The target is methylated-DNA--protein-cysteine methyltransferase from core chlorophytes, a repair protein that moves alkyl groups from damaged guanine onto one of its own cysteines; the chain used here may be a single domain of it.

Target sequence: MVATASDGEKRQRPPTQHEQNVYKACSLIPEGKVSTYGALATILKSAPRAVGQALKRNPFAPEVPCHRVVSSSLHIGGFNGTWGKTSQVARKKEMLLMEDVSFETEDTVSATSVIPCAALAKLYNLHELSCKQPEDCQI

The binder is a 77-residue minibinder, and its starting design meets the target mainly through four β-strands.

Starting design: DKLERLTELAFELAFAKLRENGIDVDDIEYMEVYVDEDEDSVAVDFVIWFKGKDVQIIIDFPNYGDDPKISVLINKV

The predicted pose of the binder on its target:
């Protein structure tokens, strides 16, 4: 069992709890706005790298709108020149432009289009039906 | 190759973290490993099912000099 993901299971397994939480929080980002990997990580008590990995595996696009999540620099390109990067970045930009997201530069989203972390956190906590006081959610 | 070596080290680190969290490797029901490389780091993401629960461990190896960063995400049941 140790080292090998089976060929038939790595893409058809149910999402983990963390993945489900990421997709839920991501789904709450309104059309016309973006969030960041860091903001989602803060809300979920996770790590930005873990959030990014969950979003890369997102099988529910565009209903789970992973295109609305960008880096903290607000730059929409995130891949180090890997194959497919340019076409994926162009598609991401096209989707954001169709949603009226503003760009400050060719590849950088305007800060005015960013949903504040606290606002997204409130949406996430209300959706959980459990927490109107964040410290209680931790315990 | 590099990715294979980092993956082997990631296994050692991840299993140490499982033991630190009281998880016996013999109780692992299923595991997937994802390797992701970007300009800053290589991340190895362990998705583990253990006694009907999921656990994730991410080992992030910076490309430049620093110790790996380890995140442990345990489903709180």
């Amino acid at each position: 069992m140790v080292a090998t993901a089976s060929d038939g299971e790595k893409r058809q397994r149910p999402p983990t709890q963390h993945e489900q939480n990421v997709y839920k929080a991501c789904s709450l980002i309104p059309e016309g706005k973006v969030s960041t990997y860091g903001a989602l990580a803060t809300i979920l008590k996770s790590a930005p790298r873990a959030v990014g990995q969950a979003l890369k595996r997102n099988p529910f696009a565009p209903e789970v709108p992973c295109h609305r999540v960008v880096s903290s620099s607000l730059h929409i390109g995130g891949f180090n020149g890997t194959w497919g990067k340019t076409s994926q970045v162009a598609r991401k930009k096209e989707m954001l432009l169709m949603e009226d997201v503003s760009f400050e530069t060719e590849d950088t989203v305007s800060a005015t289009s960013v949903i504040p972390c606290a606002a997204l956190a409130k949406l996430y906590n209300l959706h959980e039906l459990s927490c109107k006081q964040p410290e209680d959610c931790q315990i | 190759d590099k990715l294979e070596r980092l993956t082997e080290l990631a296994f050692e680190l991840a299993f140490a973290k499982l033991r630190e969290n009281g998880i016996d490797v013999d109780d692992i029901e299923y595991m997937e490993v994802y390797v992701d490389e970007d300009e800053d780091s290589v991340a190895v993401d362990f998705v583990i099912w253990f006694k009907g629960k999921d656990v994730q461990i991410i080992i992030d190896f910076p490309n430049y000099g620093d110790d790996p960063k380890i995140s442990v995400l345990i489903n709180k049941v």

All structures and binding effects described here are computational predictions; none has been measured in an experiment.

In the starting model, the binder's acids face a basic stretch of the target. On strand 1, E32 pairs with the target's R13, D36 with R49 and K56, and D38 with R49. D45 on strand 2 pairs with R57, and D60 on strand 3 with R49. Between these charges, Y34 lies on R57, A43 on R49, and I58 on A50. W49, D54 and Q56 gather around the target's T16, D54 also bonding to the backbone of Q17. On strand 4, L73 covers H18 and N75 meets Q17. Each variant below is compared with the parent, the best-ranked design so far, and replaces it only if it ranks better.

## Variant 1: E39L and W49Y

E39 sits in a loop of the binder and has no steady contact with the target. W49, on strand 2, rests against the target's T16. The edits put leucine at 39 and tyrosine at 49.

The variant ranks level with the parent, which is kept. L39 now reaches the target's W83, and Y49 hydrogen-bonds to the backbone of P14 in place of the contact with T16. One aromatic residue replaces another at 49, which may be why so little changes.

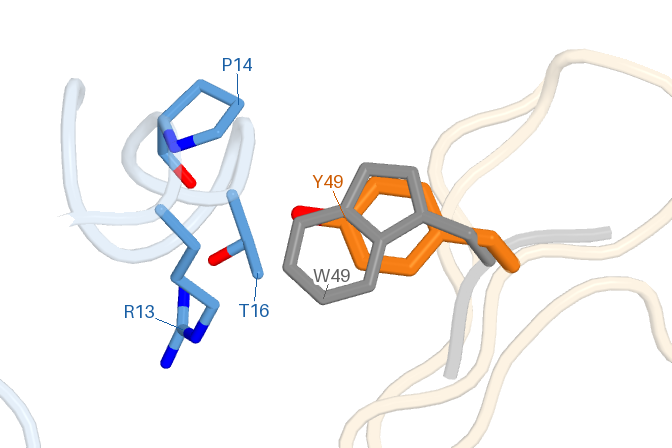
Close-up of W49Y with the target's R13, P14 and T16; the old side chain is gray, the new one orange and the target blue. The close-ups each come from a single predicted structure, whose polar contacts are dashed; the discussion ignores those that don't recur across predictions.

## Variant 2: A43I and Q56E

A43, on strand 2, makes a small contact with the target's R49. Q56, on strand 3, touches T16 and hydrogen-bonds to it. Isoleucine replaces the alanine, and glutamate the glutamine.

This variant ranks better and becomes the parent. I43 stays on R49 with a larger apolar side chain, while E56 forms a salt bridge with the target's R57. D36 loses its bonds to R49, so the predicted gain is not free of cost. The likeliest reason is the new negative charge beside a basic residue, though the isoleucine may contribute as well.

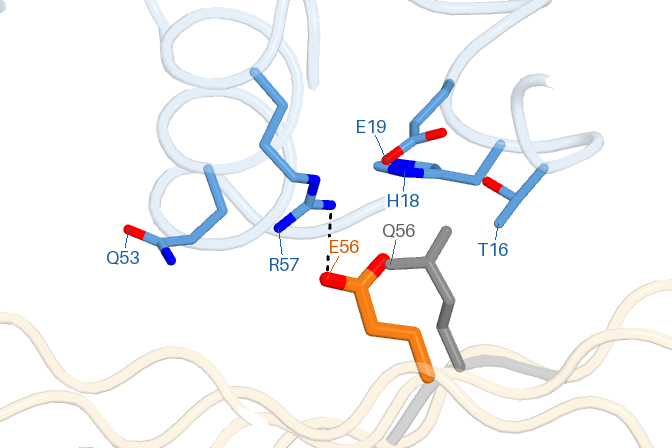
Close-up of Q56E with the target's T16, H18, E19, Q53 and R57.

## Variant 3: I58F and L73F

I58, on strand 3, lies against the target's R49 and A50. L73, on strand 4, covers H18. Both become phenylalanine.

The pair is expected to help, and the variant is the new parent. F58 keeps its two contacts and adds Q53; F73 keeps H18 and adds S46 and A50. The salt bridge between D60 and R49 disappears. The larger aromatic rings probably bury more of the target's surface, but the two edits cannot be ranked against each other.

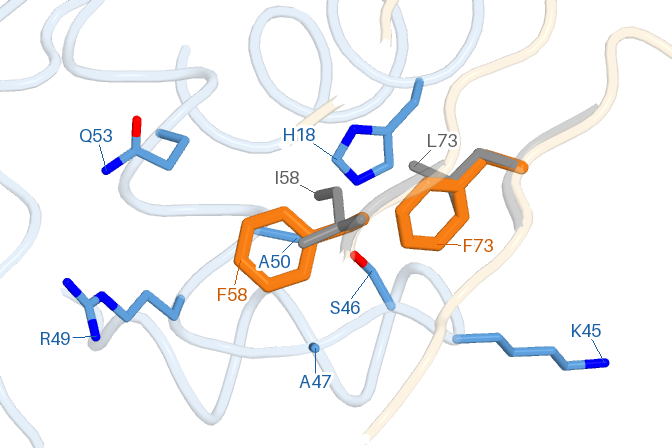
Close-up of L73F and I58F with the target's H18, K45, S46, A47, R49, A50 and Q53, the old binder laid onto the new pose.

## Variant 4: D38Y and E56T

D38, on strand 1, holds a salt bridge with the target's R49. E56 pairs with R57 and hydrogen-bonds to T16 and H18, although it also sits near the like-charged E19. The edits are tyrosine at 38 and threonine at 56.

The variant ranks worse, and the parent stays. Y38 lies on R49 and hydrogen-bonds to Q53, whereas T56 only grazes T16. D40 picks up a salt bridge with R49, yet two acids facing arginines are gone, a plausible source of the predicted loss.

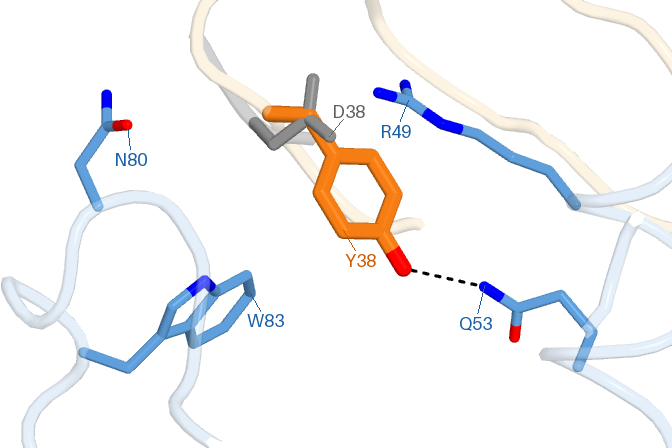
Close-up of D38Y with the target's R49, Q53, N80 and W83.

## Variant 5: D38L and I43M

D38 again starts from its salt bridge with the target's R49. I43 lies on R49 and Q53. Here leucine takes position 38 and methionine position 43.

The change is expected to hurt, so the parent is unchanged. L38 still touches R49 but cannot pair with its charge, and M43 keeps both of its predecessor's contacts. The binder also settles differently: F58 leaves R49 for H18, and F73 leaves A50. Loss of the charge at 38 is a reasonable suspect, but the shift makes the cause hard to isolate.

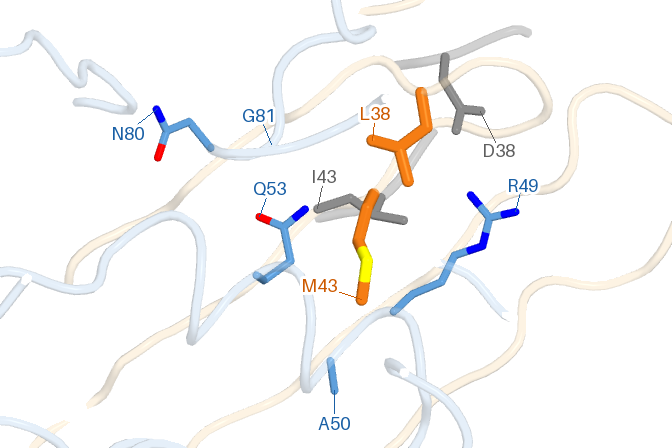
Close-up of I43M and D38L with the target's R49, A50, Q53, N80 and G81.

## Variant 6: Y34N and F58Q

Y34, on strand 1, hydrogen-bonds to the target's R13 and lies on R57. F58 covers R49, A50 and Q53. Asparagine replaces the tyrosine, and glutamine the phenylalanine.

A large predicted loss follows, and the parent stands. N34 hardly meets R57 and no longer bonds to R13. Q58 hydrogen-bonds to the backbone of R49 and A50, but its contact with Q53 is gone. Two aromatic side chains have given way to smaller polar ones, which probably leaves less surface buried.

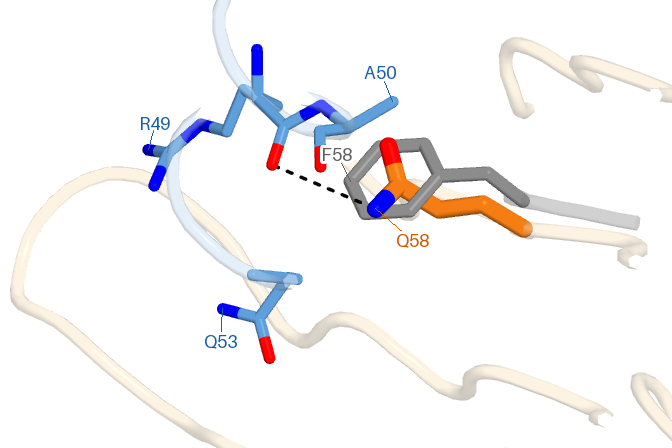
Close-up of F58Q with the target's R49, A50 and Q53.

## Variant 7: W49D and F58E

W49 now touches the target's R13, P14 and T16, and F58 still covers R49, A50 and Q53. Both aromatic residues are exchanged for acids, aspartate at 49 and glutamate at 58.

The variant ranks far worse than the parent, which remains in place. The prediction does not settle on a reliable placement for the binder, so there are no new contacts to interpret. Losing two broad aromatic surfaces at once may be more than nearby arginines can repay.

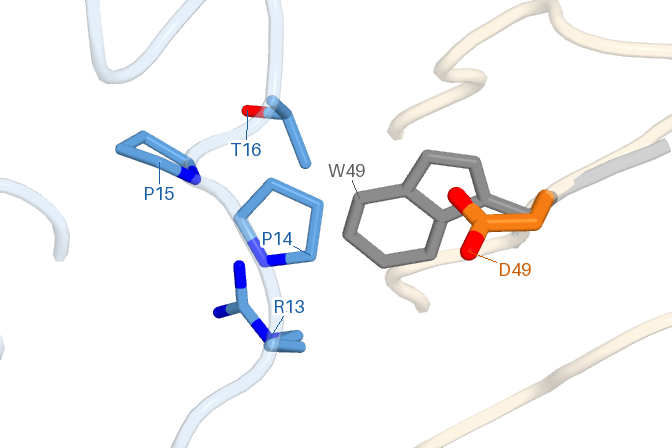
Close-up of W49D with the target's R13, P14, P15 and T16, the variant laid onto the earlier design's pose.

## Variant 8: Y30Q and Y34M

Y30 and Y34 share strand 1. Y30 rests on the target's R13; Y34 hydrogen-bonds to R13 and lies on R57. The edits are glutamine at 30 and methionine at 34.

This is expected to hurt badly, and the parent is retained. Q30 finds no steady partner, M34 makes only slight contact with R13 and R57, and the whole binder moves, with W49 losing T16. Methionine cannot replace the tyrosine's hydrogen bond, a likely part of the loss.

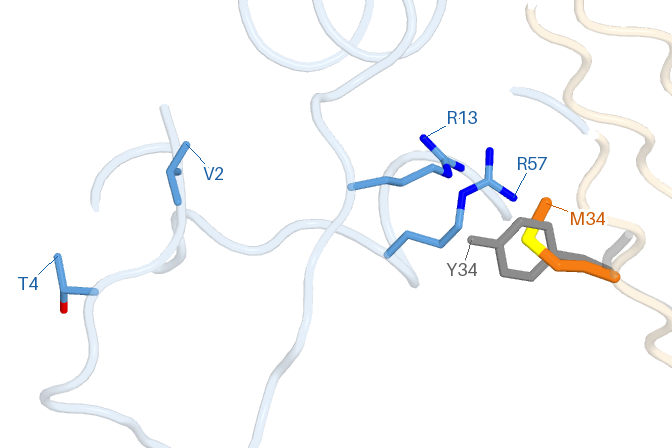
Close-up of Y34M with the target's V2, T4, R13 and R57.

## Variant 9: V47F and D54F

V47, on strand 2, touches the target's R13 and T16. D54, on strand 3, lies on T16 and hydrogen-bonds to the backbone of Q17. Phenylalanine goes in at both positions.

Against the parent, which is not replaced, the variant ranks far worse. F47 keeps both contacts and adds R57. F54 keeps T16 but loses the bond to Q17, and Y30 lets go of R13. Phenylalanine has no polar group with which to hold that backbone, so the edit at 54 is the easier one to fault.

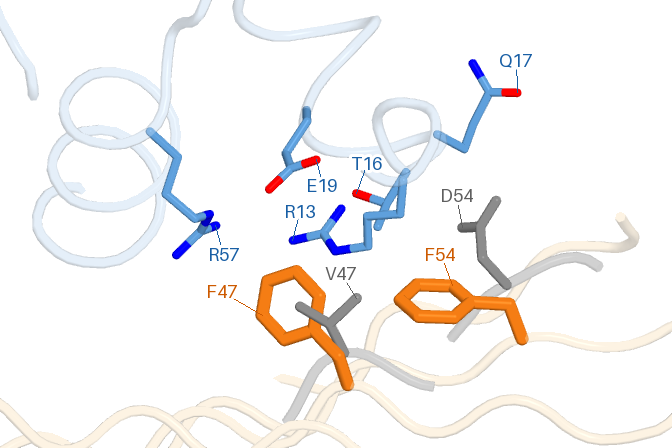
Close-up of V47F and D54F with the target's R13, T16, Q17, E19 and R57.

## Variant 10: E32L and E37R

E32, on strand 1, both touches the target's R13 and pairs with its charge. E37, on the same strand, has no steady contact. Leucine replaces the first and arginine the second.

Neither a gain nor a loss is predicted, and the parent is kept. L32 retains only the packing against R13, and R37 remains without a partner. D40 and D60 each gain a salt bridge with R49, which may offset the one lost at R13.

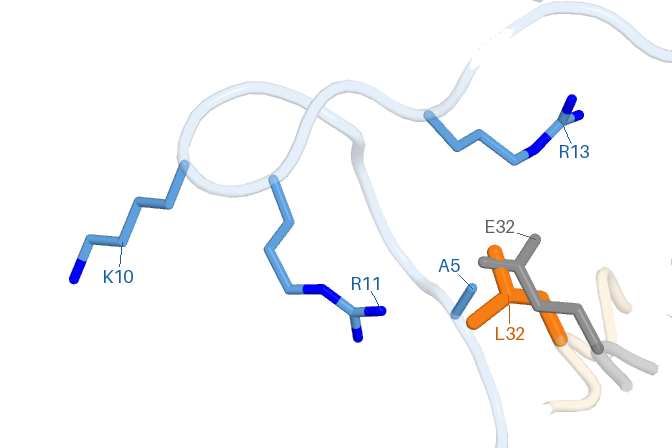
Close-up of E32L with the target's A5, K10, R11 and R13.

## Variant 11: Y34R and I43A

Y34 begins with its hydrogen bond to the target's R13 and its contact with R57. I43 covers R49 and Q53. Arginine replaces the tyrosine, and alanine the isoleucine.

The predicted loss is large, leaving the parent as it was. R34 still lies on R57, but its bond to R13 is gone; A43 keeps R49 and gives up Q53. New salt bridges elsewhere, such as D60 with R49, do not rescue the rank. A positive side chain between two arginines is probably unwelcome.

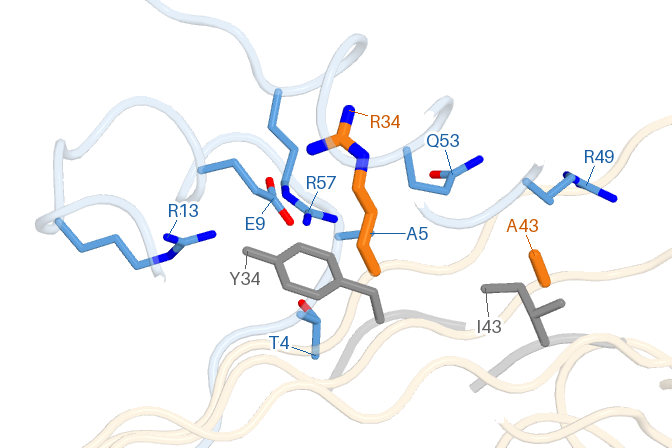
Close-up of Y34R and I43A with the target's T4, A5, E9, R13, R49, Q53 and R57.

## Variant 12: D54E and N75H

D54 touches the target's T16 and bonds to the backbone of Q17. N75, on strand 4, also meets Q17. The edits lengthen the acid to glutamate and turn the asparagine into histidine.

The variant ranks worse, so the parent carries on. Both new residues keep the contacts of the old ones. What disappears lies nearby: V47 no longer touches R13, and W49 no longer touches T16. The contacts at the edited positions do not explain the result.

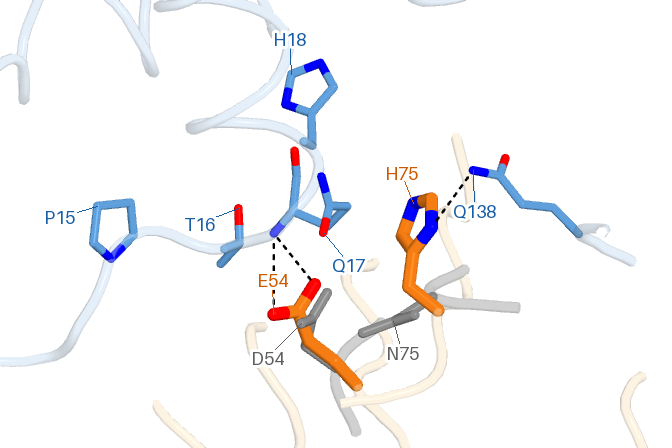
Close-up of D54E and N75H with the target's P15, T16, Q17, H18 and Q138.

## Variant 13: Y34F and F58I

Y34 has its usual bond to the target's R13 and contact with R57, and F58 covers R49, A50 and Q53. Phenylalanine replaces the tyrosine, removing only its hydroxyl, and isoleucine returns to position 58.

Together the edits are expected to hurt severely, and the parent holds. F34 stays on R57 without the bond to R13. I58 keeps A50 and gains H18, but loses R49 and Q53. The missing hydroxyl and the smaller side chain at 58 are both plausible causes.

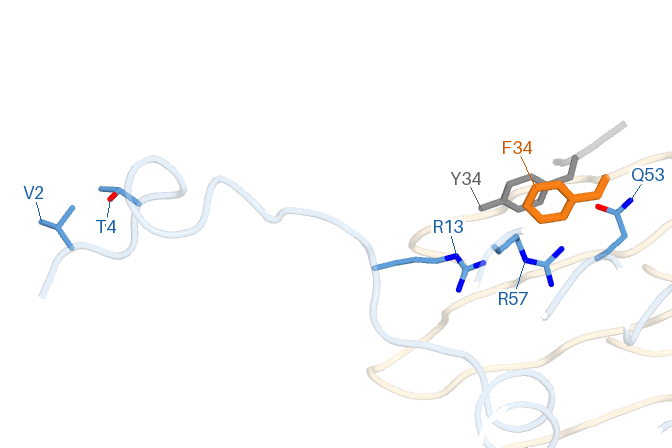
Close-up of Y34F with the target's V2, T4, R13, Q53 and R57.

## Variant 14: Y34W and D45S

Y34 contacts the target's R13 and R57 as before. D45, on strand 2, forms a salt bridge with R57. Tryptophan and serine take their places.

A predicted loss results, and the parent does not change. W34 still lies on R57 but does not bond to R13, while S45 makes only light contact with Q53 and R57. Serine carries no charge to pair with the arginine, which probably accounts for some of the drop.

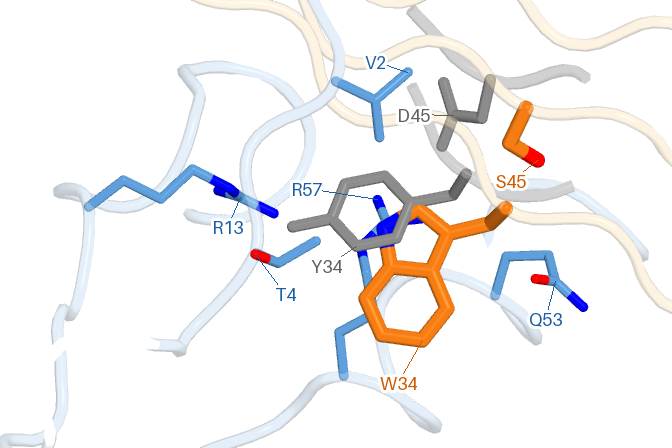
Close-up of Y34W and D45S with the target's V2, T4, R13, Q53 and R57.

## Variant 15: D45W and E56Y

D45 and E56, on neighboring strands, both form salt bridges with the target's R57; E56 also bonds to T16 and H18. Both acids become aromatic, tryptophan at 45 and tyrosine at 56.

The variant falls far below the parent, which survives. The model gives no trustworthy position for the binder, so new contacts cannot be read. Removing both negative charges from around R57 is a likely reason.

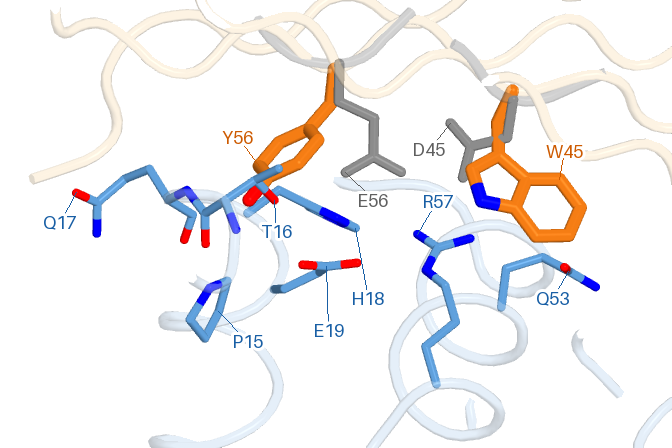
Close-up of E56Y and D45W with the target's P15, T16, Q17, H18, E19, Q53 and R57.

## Variant 16: W49Y and S71L

W49 lies against the target's R13, P14 and T16. S71, on strand 4, only brushes A47. Tyrosine replaces the tryptophan, and leucine the serine.

The variant ranks better and takes over as parent. Y49 gives up T16 but keeps R13 and P14, with hydrogen bonds to R13 and to the backbone of P14. L71 lies on S46 and A47. W49Y made no difference beside E39L in an earlier parent, so the added apolar contact from L71 may matter here, though the pair does not prove it.

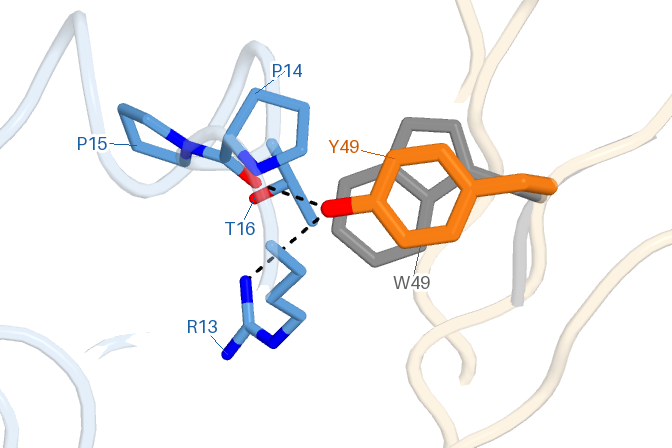
Close-up of W49Y with the target's R13, P14, P15 and T16.

## Variant 17: Y34W and V47H

Y34 now touches both R13 and R57 of the target and keeps its hydrogen bond to R13. V47 touches R13 and T16. The edits are tryptophan at 34 and histidine at 47.

The variant is expected to hurt, and the parent remains. W34 keeps only R57. H47 keeps T16, adds E19 and hydrogen-bonds to R57, but leaves R13. The binder shifts, and E32 and D36 lose their salt bridges with R13 and R49. Those lost charge pairs fit the poorer rank, whichever edit causes them.

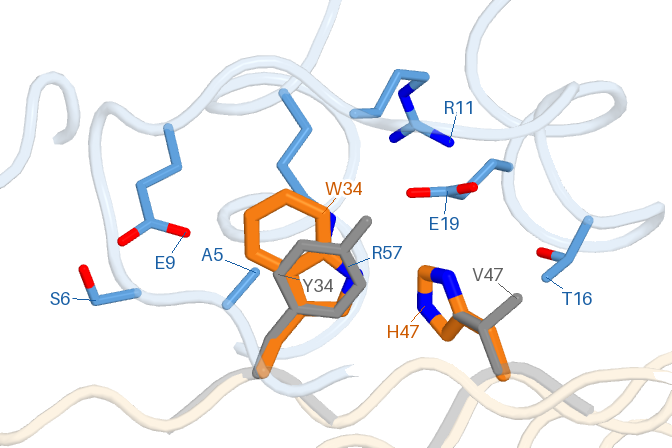
Close-up of Y34W and V47H with the target's A5, S6, E9, R11, T16, E19 and R57, the old binder laid onto the new pose.

## Variant 18: S41G and D54E

S41, on strand 2, hydrogen-bonds to the target's R49. D54 lies on T16 and bonds to the backbone of Q17. Glycine replaces the serine, and glutamate the aspartate.

This brings a predicted gain, and the variant becomes the parent. G41 barely meets R49, while E54 repeats both contacts of D54. E56 now also touches T16, and F58 reaches H18, but Y49 loses its contacts with R13 and D36 its salt bridge with R49. The contacts do not clearly explain the improvement. D54E appeared earlier in a worse-ranked pair, so its effect seems to depend on its partner or on the parent.

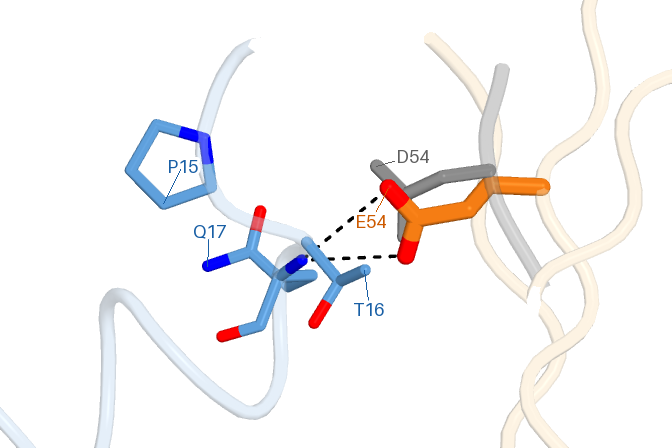
Close-up of D54E with the target's P15, T16 and Q17.

## The final design

The last variant is also the best overall. It ranks far better than the starting design, with a confidently predicted interface, and differs from it at eight positions: S41G, A43I, W49Y, D54E, Q56E, I58F, S71L and L73F.

Final design: DKLERLTELAFELAFAKLRENGIDVDDIEYMEVYVDEDEDGVIVDFVIYFKGKEVEIFIDFPNYGDDPKILVFINKV

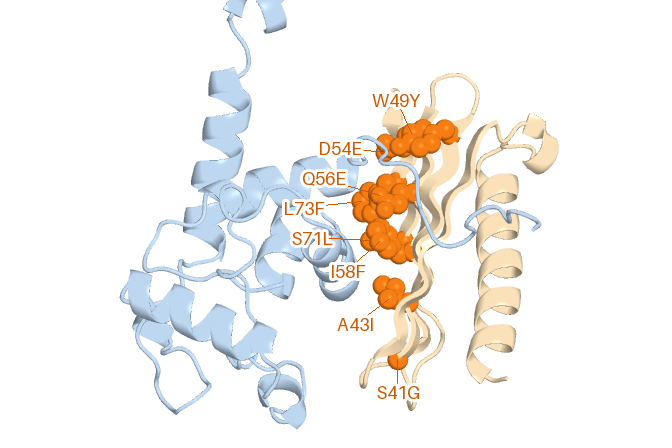
The whole final complex, with the target pale blue, the binder pale orange and the side chains that differ from the start shown as orange spheres.

## What this target wants from a binder

The predictions favor a negatively charged binder face against the target's R13, R49, K56 and R57. In the final model, E32, D36, D38, D40, D45, E56 and D60 all form salt bridges there. Uncharged replacements at 38, 45 and 56 appear only in variants that rank worse, always alongside another edit. E32 looks more tolerant, since leucine there costs nothing overall in its one trial. The acids at 45 and 56 also lie near the target's E19, so more negative charge on that side may not help.

Position 34 favors tyrosine, which can both lie on R57 and hydrogen-bond to R13. Asparagine, methionine, arginine, phenylalanine and tryptophan all lose that bond and all rank lower, though never as single edits.

Among these charges, the target favors apolar bulk: isoleucine at 43, phenylalanine at 58 and 73, and leucine at 71, over R49, A50, H18, S46 and A47. Polar, charged or smaller side chains at 58 accompany large predicted losses. At 49, tyrosine is acceptable and aspartate looks risky. Position 54 favors an acid that reaches the backbone of Q17; phenylalanine cannot.

Because every variant carries two edits, these are preferences drawn from patterns, not isolated effects. The safest course the predictions suggest is to keep the acids facing the arginines, keep Y34, and fill the space between them with apolar side chains.